User: What surface does this minibinder cover on its target, a TraR/DksA family transcriptional regulator from Shewanella?

Target: MSTTHIRHELSELEANLRKEIGALPPFLEAIGEHYASLSLAELIDKLAQTPLADHPLFCQLNKLDAAFCQLDLGLYGLCSDCEAEIETERLSQDPTEQRCASCAEHYQHEHRHELRLTH

Starting binder: GKKIIEKLIKLIEEYIELIEKAKSDEEAKELFEELVEKFAEISEEVDDDENDEIEYIRRRLKSLRRFPKKRFLIKVLKKILEMLEELAENQ

Modelled complex:
Amino acid sequence: MSTTHIRHELSELEANLRKEIGALPPFLEAIGEHYASLSLAELIDKLAQTPLADHPLFCQLNKLDAAFCQLDLGLYGLCSDCEAEIETERLSQDPTEQRCASCAEHYQHEHRHELRLTH
Amino acid sequence: GKKIIEKLIKLIEEYIELIEKAKSDEEAKELFEELVEKFAEISEEVDDDENDEIEYIRRRLKSLRRFPKKRFLIKVLKKILEMLEELAENQ
């Protein structure tokens, strides 16, 4: 898949995520009316200082920013833990996936205790 | 200008060496947070007309917080260094 196709797919995801998080009532109170002009990084910085930092959509924004970062650096599709290529099926289901299946399973196993405690 | 970019290059080079010597991913992440803070301080010295490209690089540097492993963090920091070196050549 070409860099142009990947960037287009990530940009569509960004537009959808901005629409979803912008529909949340706490978002308007936290950010105000001019959020559309913020870069993704600026949006993340502002949301990080609000209760929305715990929201699942905020997690998705961070994964998206990391995916754009990897794309800009020529590293898209590499597992951030082991540097192996991430499985095509994983990327087709989530173009912002940062870990291959093996490393994702390992990460979940090592953080299983913490994940249960934070819920 | 180019003097500020050269300071940023030296800062990144210094922290790559420090992070390479880190004994854990946690220590590497602490050093990385120091790097982000110092990068921001130096970048504030840049004139407004040079700010966009350095601000873009600063934002990419902050995005690296998502990468938990020392070795991948070093890999992406080396890419950031390449971007700064190209910027310095174009000044």

Model: It covers a helical face including target A66, C69, Q70 and L73, the acidic D45, D65 and D72, and a loop running through L75 to E83. The binder uses its third and fourth helices and the loop between them. All structures and binding outcomes here are predictions, with no measurements behind them.

User: How does the first step, binder substitutions R66F/F72N/I80F, fare?

Model: It scores far below the start, which remains the incumbent, the best design so far. Originally, binder R66 meets target N62, A66 and Q98, binder F72 rests against target Q70, L75, S80 and E83, and binder I80 grazes target L73. The variant has no reliable placement, and no single substitution can be blamed.

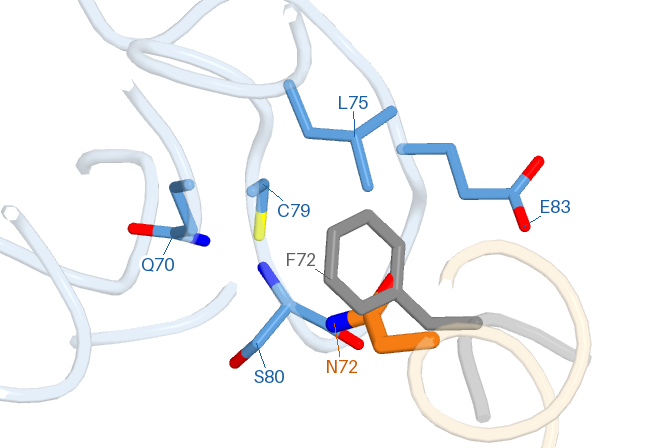
F72N near target Q70, L75 and E83, with the old side chain gray, the new orange and target residues blue. These views use one predicted model apiece and draw its polar contacts as dashes; a bond that most other predictions lack is treated as absent in the text.

User: And R59S/R71A/F72M?

Model: It ranks worse. Both arginines only graze the target, whereas methionine keeps just target E83 of the ring's partners. Binder R60 also loses its salt bridge to target D72. Reduced packing may contribute.

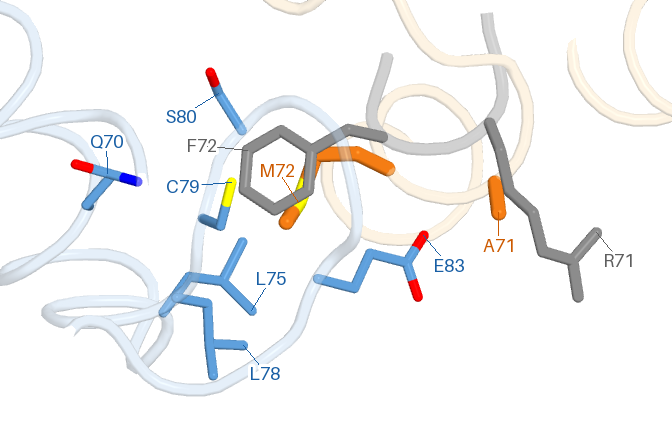
F72M and R71A near target Q70, L75 and E83.

User: What about F67S, in the binder's connecting loop?

Model: Predicted binding is much weaker. Phenylalanine lies against target A66, Q70 and S80; with serine, no dependable complex emerges. A small polar group probably cannot fill that space.

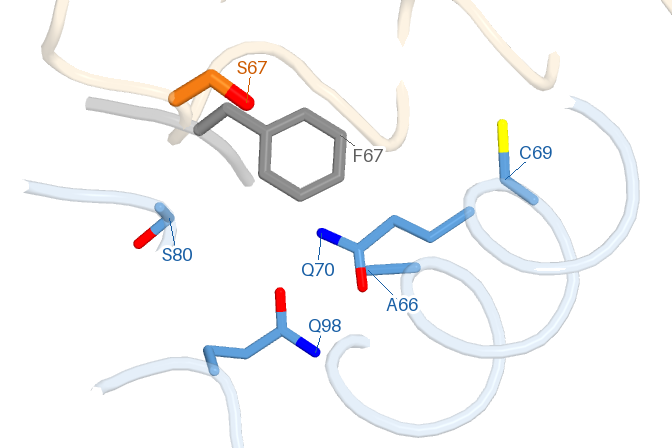
F67S near target A66, Q70 and S80.

User: What does F72Q do, in helix 4?

Model: The calculation strongly disfavors it. The ring's contacts with the target loop give way to an uncertain placement, suggesting that a flexible amide poorly replaces a broad hydrophobic face.

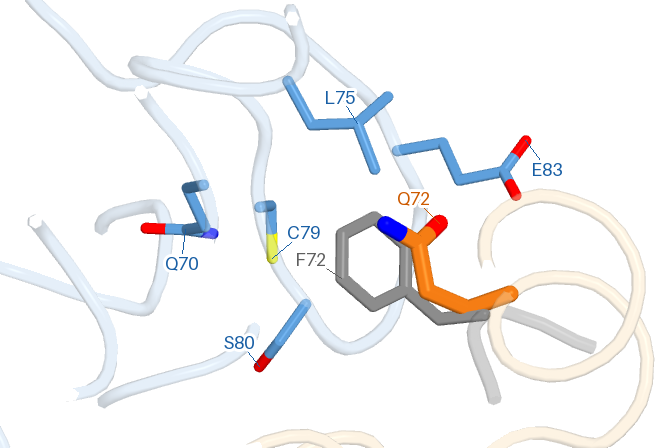
F72Q near target Q70, L75, S80 and E83.

User: And N51K, in helix 3?

Model: It scores above the start and becomes the incumbent, so K51 carries forward. Neither side chain touches the target consistently, leaving the gain unexplained by contacts.

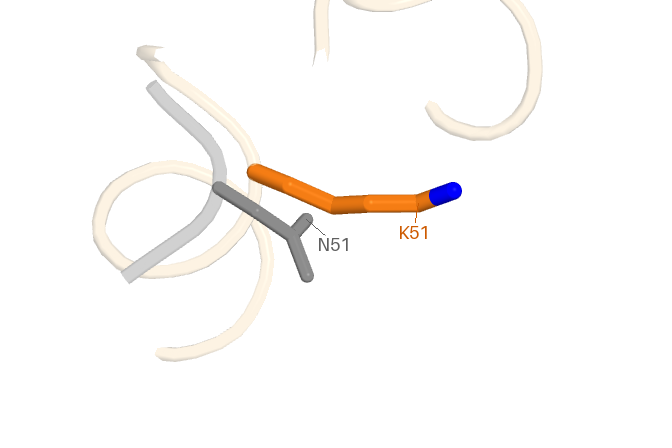
N51K, with no target residue near enough to draw.

User: How about F67W/K69P/K79Q?

Model: This step ranks far worse. The incumbent has F67 in its usual site, with binder K69 against target D81 and binder K79 against target L73. The variant cannot be placed reliably. Tryptophan's bulk or proline's rigidity could disturb the loop, but neither is isolated.

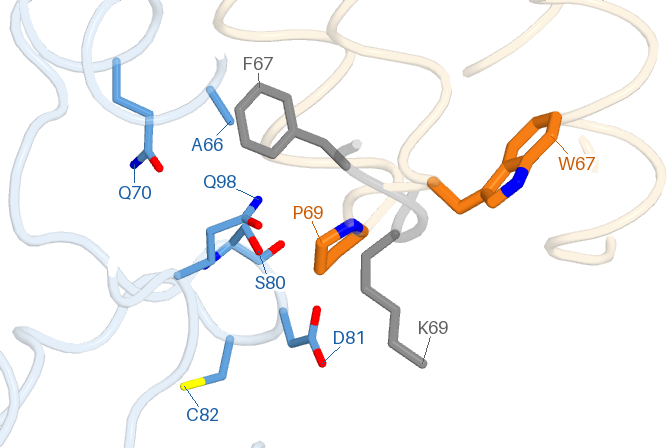
F67W and K69P laid onto the earlier pose, near target A66, Q70 and D81.

User: And F67N/K75L/K79V?

Model: It scores far below the incumbent. Binder N67 has no lasting contact where the ring sat. Binder L75 and V79 still touch target L75 and L73 respectively, but leucine cannot keep the salt bridge to target E83. Either loss could matter.

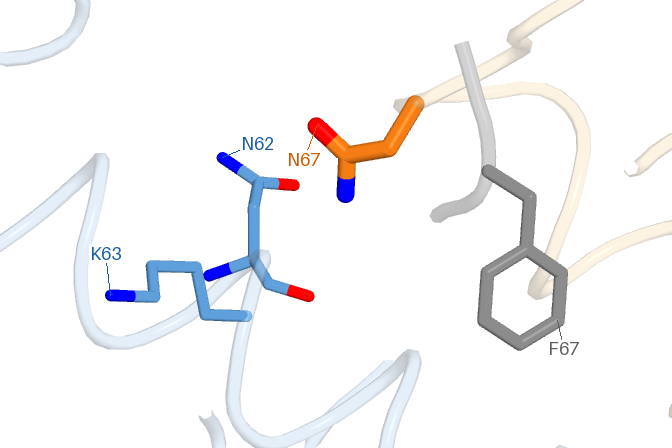
F67N near target N62 and K63, with the old binder laid onto the new pose.

User: What happens with R59S/S63N/F72T?

Model: Predicted binding is far weaker. In this incumbent, binder R59 forms a salt bridge with target D45 and binder S63 hydrogen-bonds to target D65; both links disappear. Threonine touches target L75 and bonds to E83 but gives up Q70 and S80. The binder also shifts, further obscuring the cause.

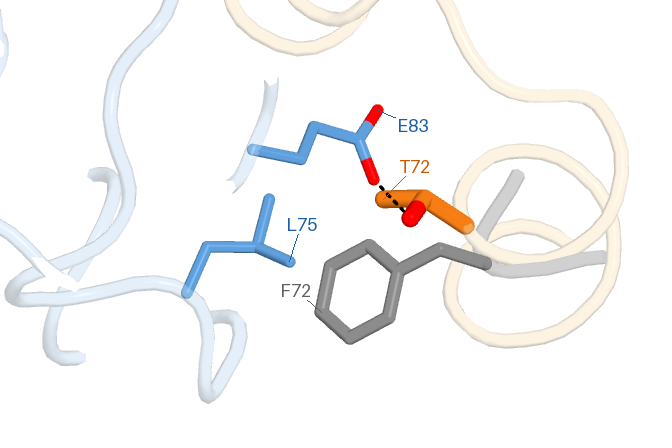
F72T near target L75 and E83, with the old binder laid onto the new pose.

User: What about F67Y?

Model: It is heavily disfavored by the calculation. The ring keeps target S80 but trades A66 and Q70 for Q98 and R99. The added hydroxyl may be hard to accommodate against the target helix, displacing the ring.

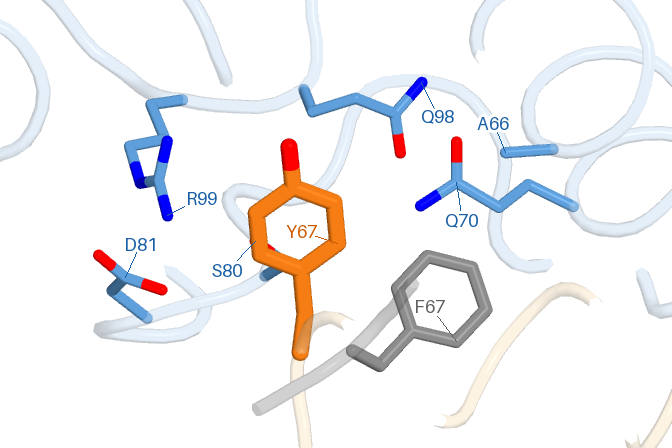
F67Y near target A66, Q70, S80, Q98 and R99.

User: And R66G/R71A/K75M?

Model: It ranks much worse. Glycine abandons target N62, A66 and Q98, while the other substitutions remove the salt bridges from binder R71 and K75 to target E83. Lost charge pairing and a more flexible helix are both plausible causes.

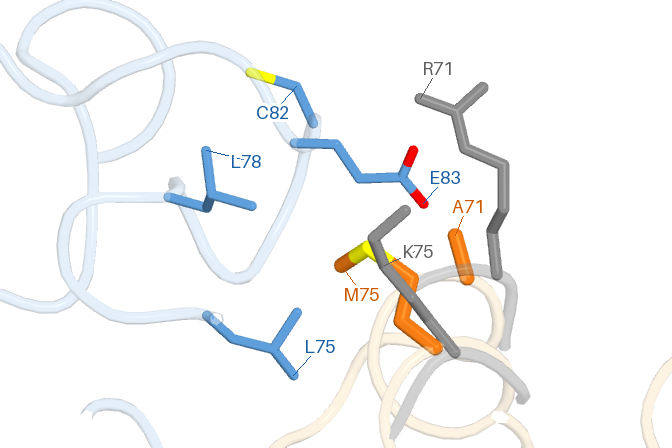
K75M and R71A near target L75 and E83.

User: How does Y56I/R66K/F72S fare?

Model: It scores far below the incumbent. It removes the hydroxyl bonding to target D72, the arginine reaching target Q98 and the ring against the target loop. No trustworthy arrangement results, as with F72Q, though the three effects cannot be separated.

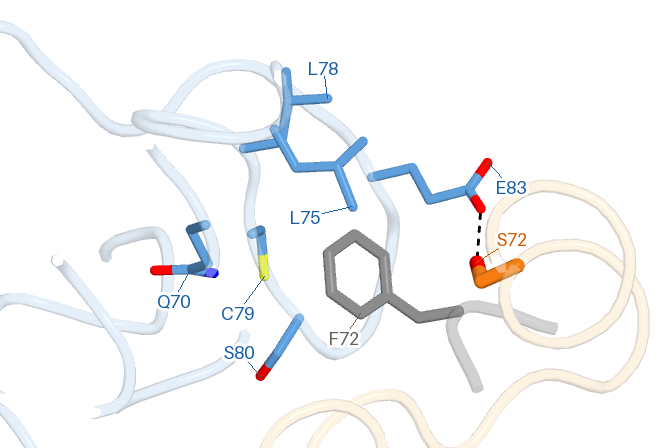
F72S near target Q70, L75, S80 and E83.

User: What does R66N do, at the end of helix 3?

Model: Predicted binding is much stronger, and N66 joins K51 in the incumbent. Like arginine, asparagine lies against target N62 and A66, but it adds a hydrogen bond to the backbone of N62, and the link to target Q98 is now a backbone hydrogen bond. A compact amide seems to suit this close approach.

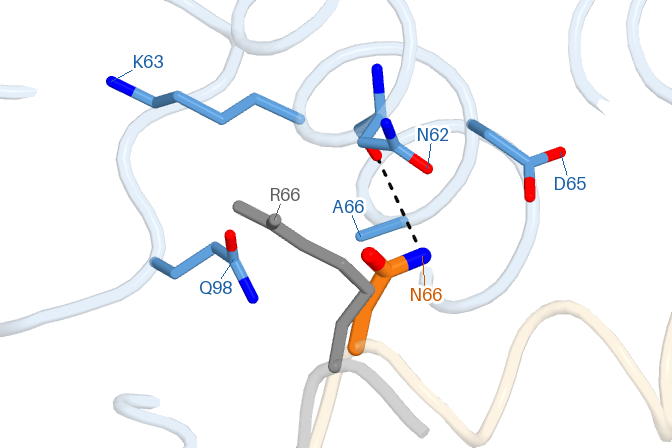
R66N near target N62, D65, A66 and Q98.

User: And R60Y, in the same helix?

Model: The calculation strongly disfavors it. Arginine forms salt bridges with target D65 and D72. Tyrosine touches target C69 and L73 and hydrogen-bonds to D72, but is uncharged, and binder Y56 and S63 lose their hydrogen bonds. This acidic patch apparently prefers a positive charge.

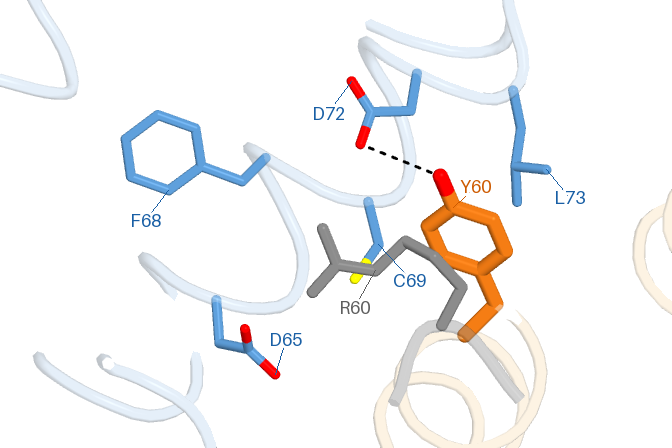
R60Y near target D65, C69, D72 and L73.

User: What about F32V/E50V/M83K?

Model: This step ranks better, and all three substitutions enter the incumbent. Binder positions 32, in helix 2, and 50, in a loop, have no persistent target contact before or after. In helix 4, K83 settles against target L73, which methionine only grazed. Binder I80 gains contact with that leucine while V76 loses it. The repacking may help, but no substitution earns individual credit.

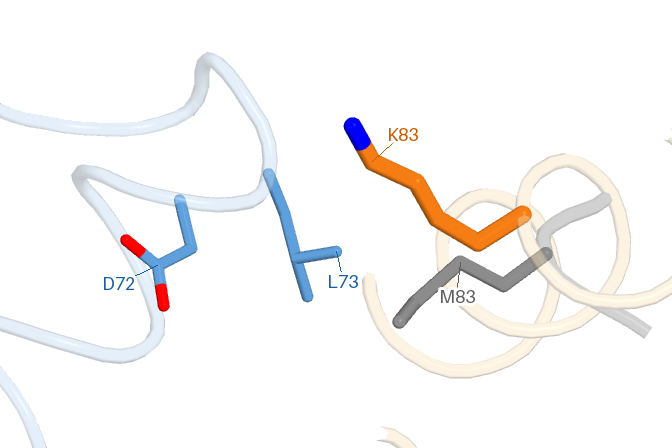
M83K near target D72 and L73.

User: And K79M, in helix 4?

Model: It scores about level, so the incumbent keeps lysine. Both side chains lie against target L73 and L75, suggesting that a long nonpolar stretch matters more here than charge.

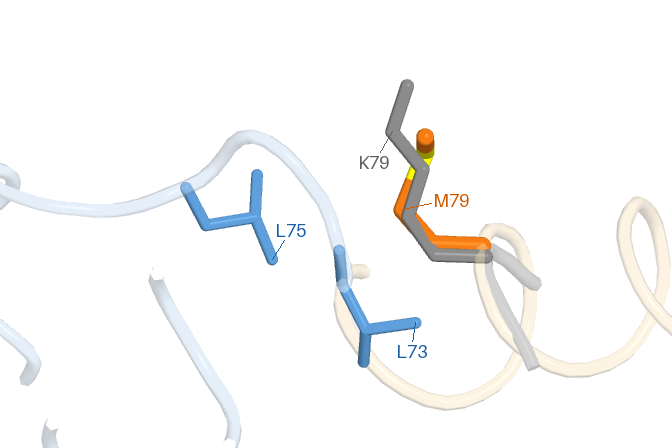
K79M near target L73 and L75.

User: How about F67L?

Model: It ranks far worse. The incumbent's phenylalanine presses against target A66, C69 and Q70, whereas leucine merely skims the site, and binder N66 loses contacts with target A66 and Q98. Hydrophobicity alone appears insufficient without the ring's shape.

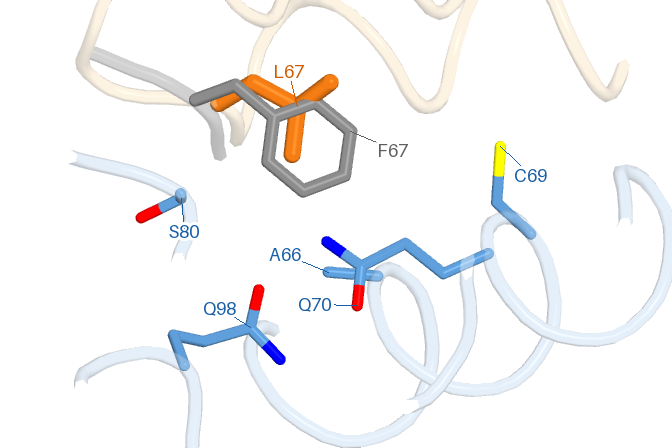
F67L near target A66, C69, Q70 and Q98.

User: And R60K?

Model: Predicted binding is essentially unchanged, and arginine stays. Lysine keeps the contact with target C69 and the salt bridge to D72, though not the one to D65, and binder N66 loses its bond to the target N62 backbone. Alongside R60Y, this suggests charge matters more than the particular basic group.

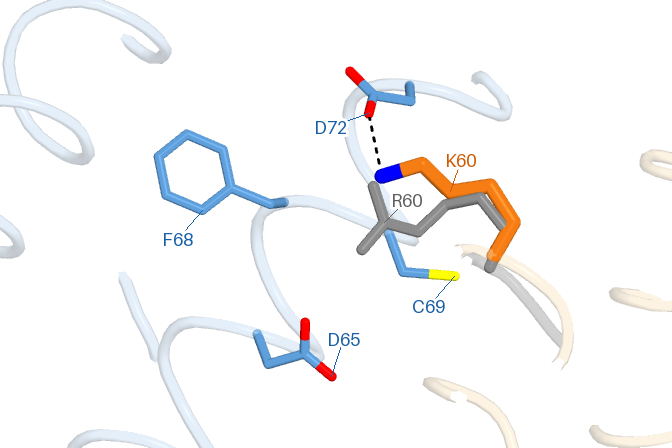
R60K near target D65, C69 and D72.

User: Which design is best overall?

Model: The one carrying F32V/E50V/N51K/R66N/M83K, which ranks far better than the start and has a confidently predicted interface.

Its sequence: GKKIIEKLIKLIEEYIELIEKAKSDEEAKELVEELVEKFAEISEEVDDDVKDEIEYIRRRLKSLRNFPKKRFLIKVLKKILEKLEELAENQ

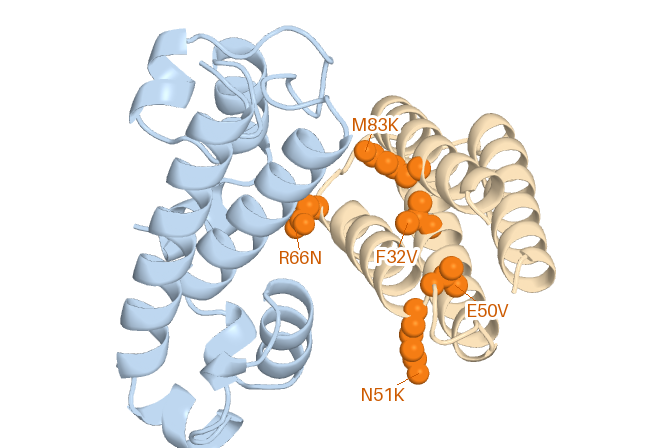
The whole final complex, with the target pale blue, the binder pale orange and side chains differing from the start as orange spheres.

User: What does this target want from a binder?

Model: The predictions favor phenylalanine at binder position 67, against target A66, C69 and Q70, and at binder position 72, against target Q70, S80 and E83. They also favor asparagine at binder position 66, hydrogen-bonding to target N62, D65 and Q98.

Around this core, the favored design meets acids with bases: binder R60, where lysine also serves, faces target D65 and D72, binder K62 and R65 face target D45, and binder R71 and K75 face target E83. Of these, only position 60 is tested alone. Binder K79, I80 and K83 cover target L73, and methionine is tolerated at 79.

The predictions argue against tyrosine at binder position 60 and against swapping either phenylalanine for a polar residue. At position 67, even relatives as close as tyrosine and leucine are strongly disfavored.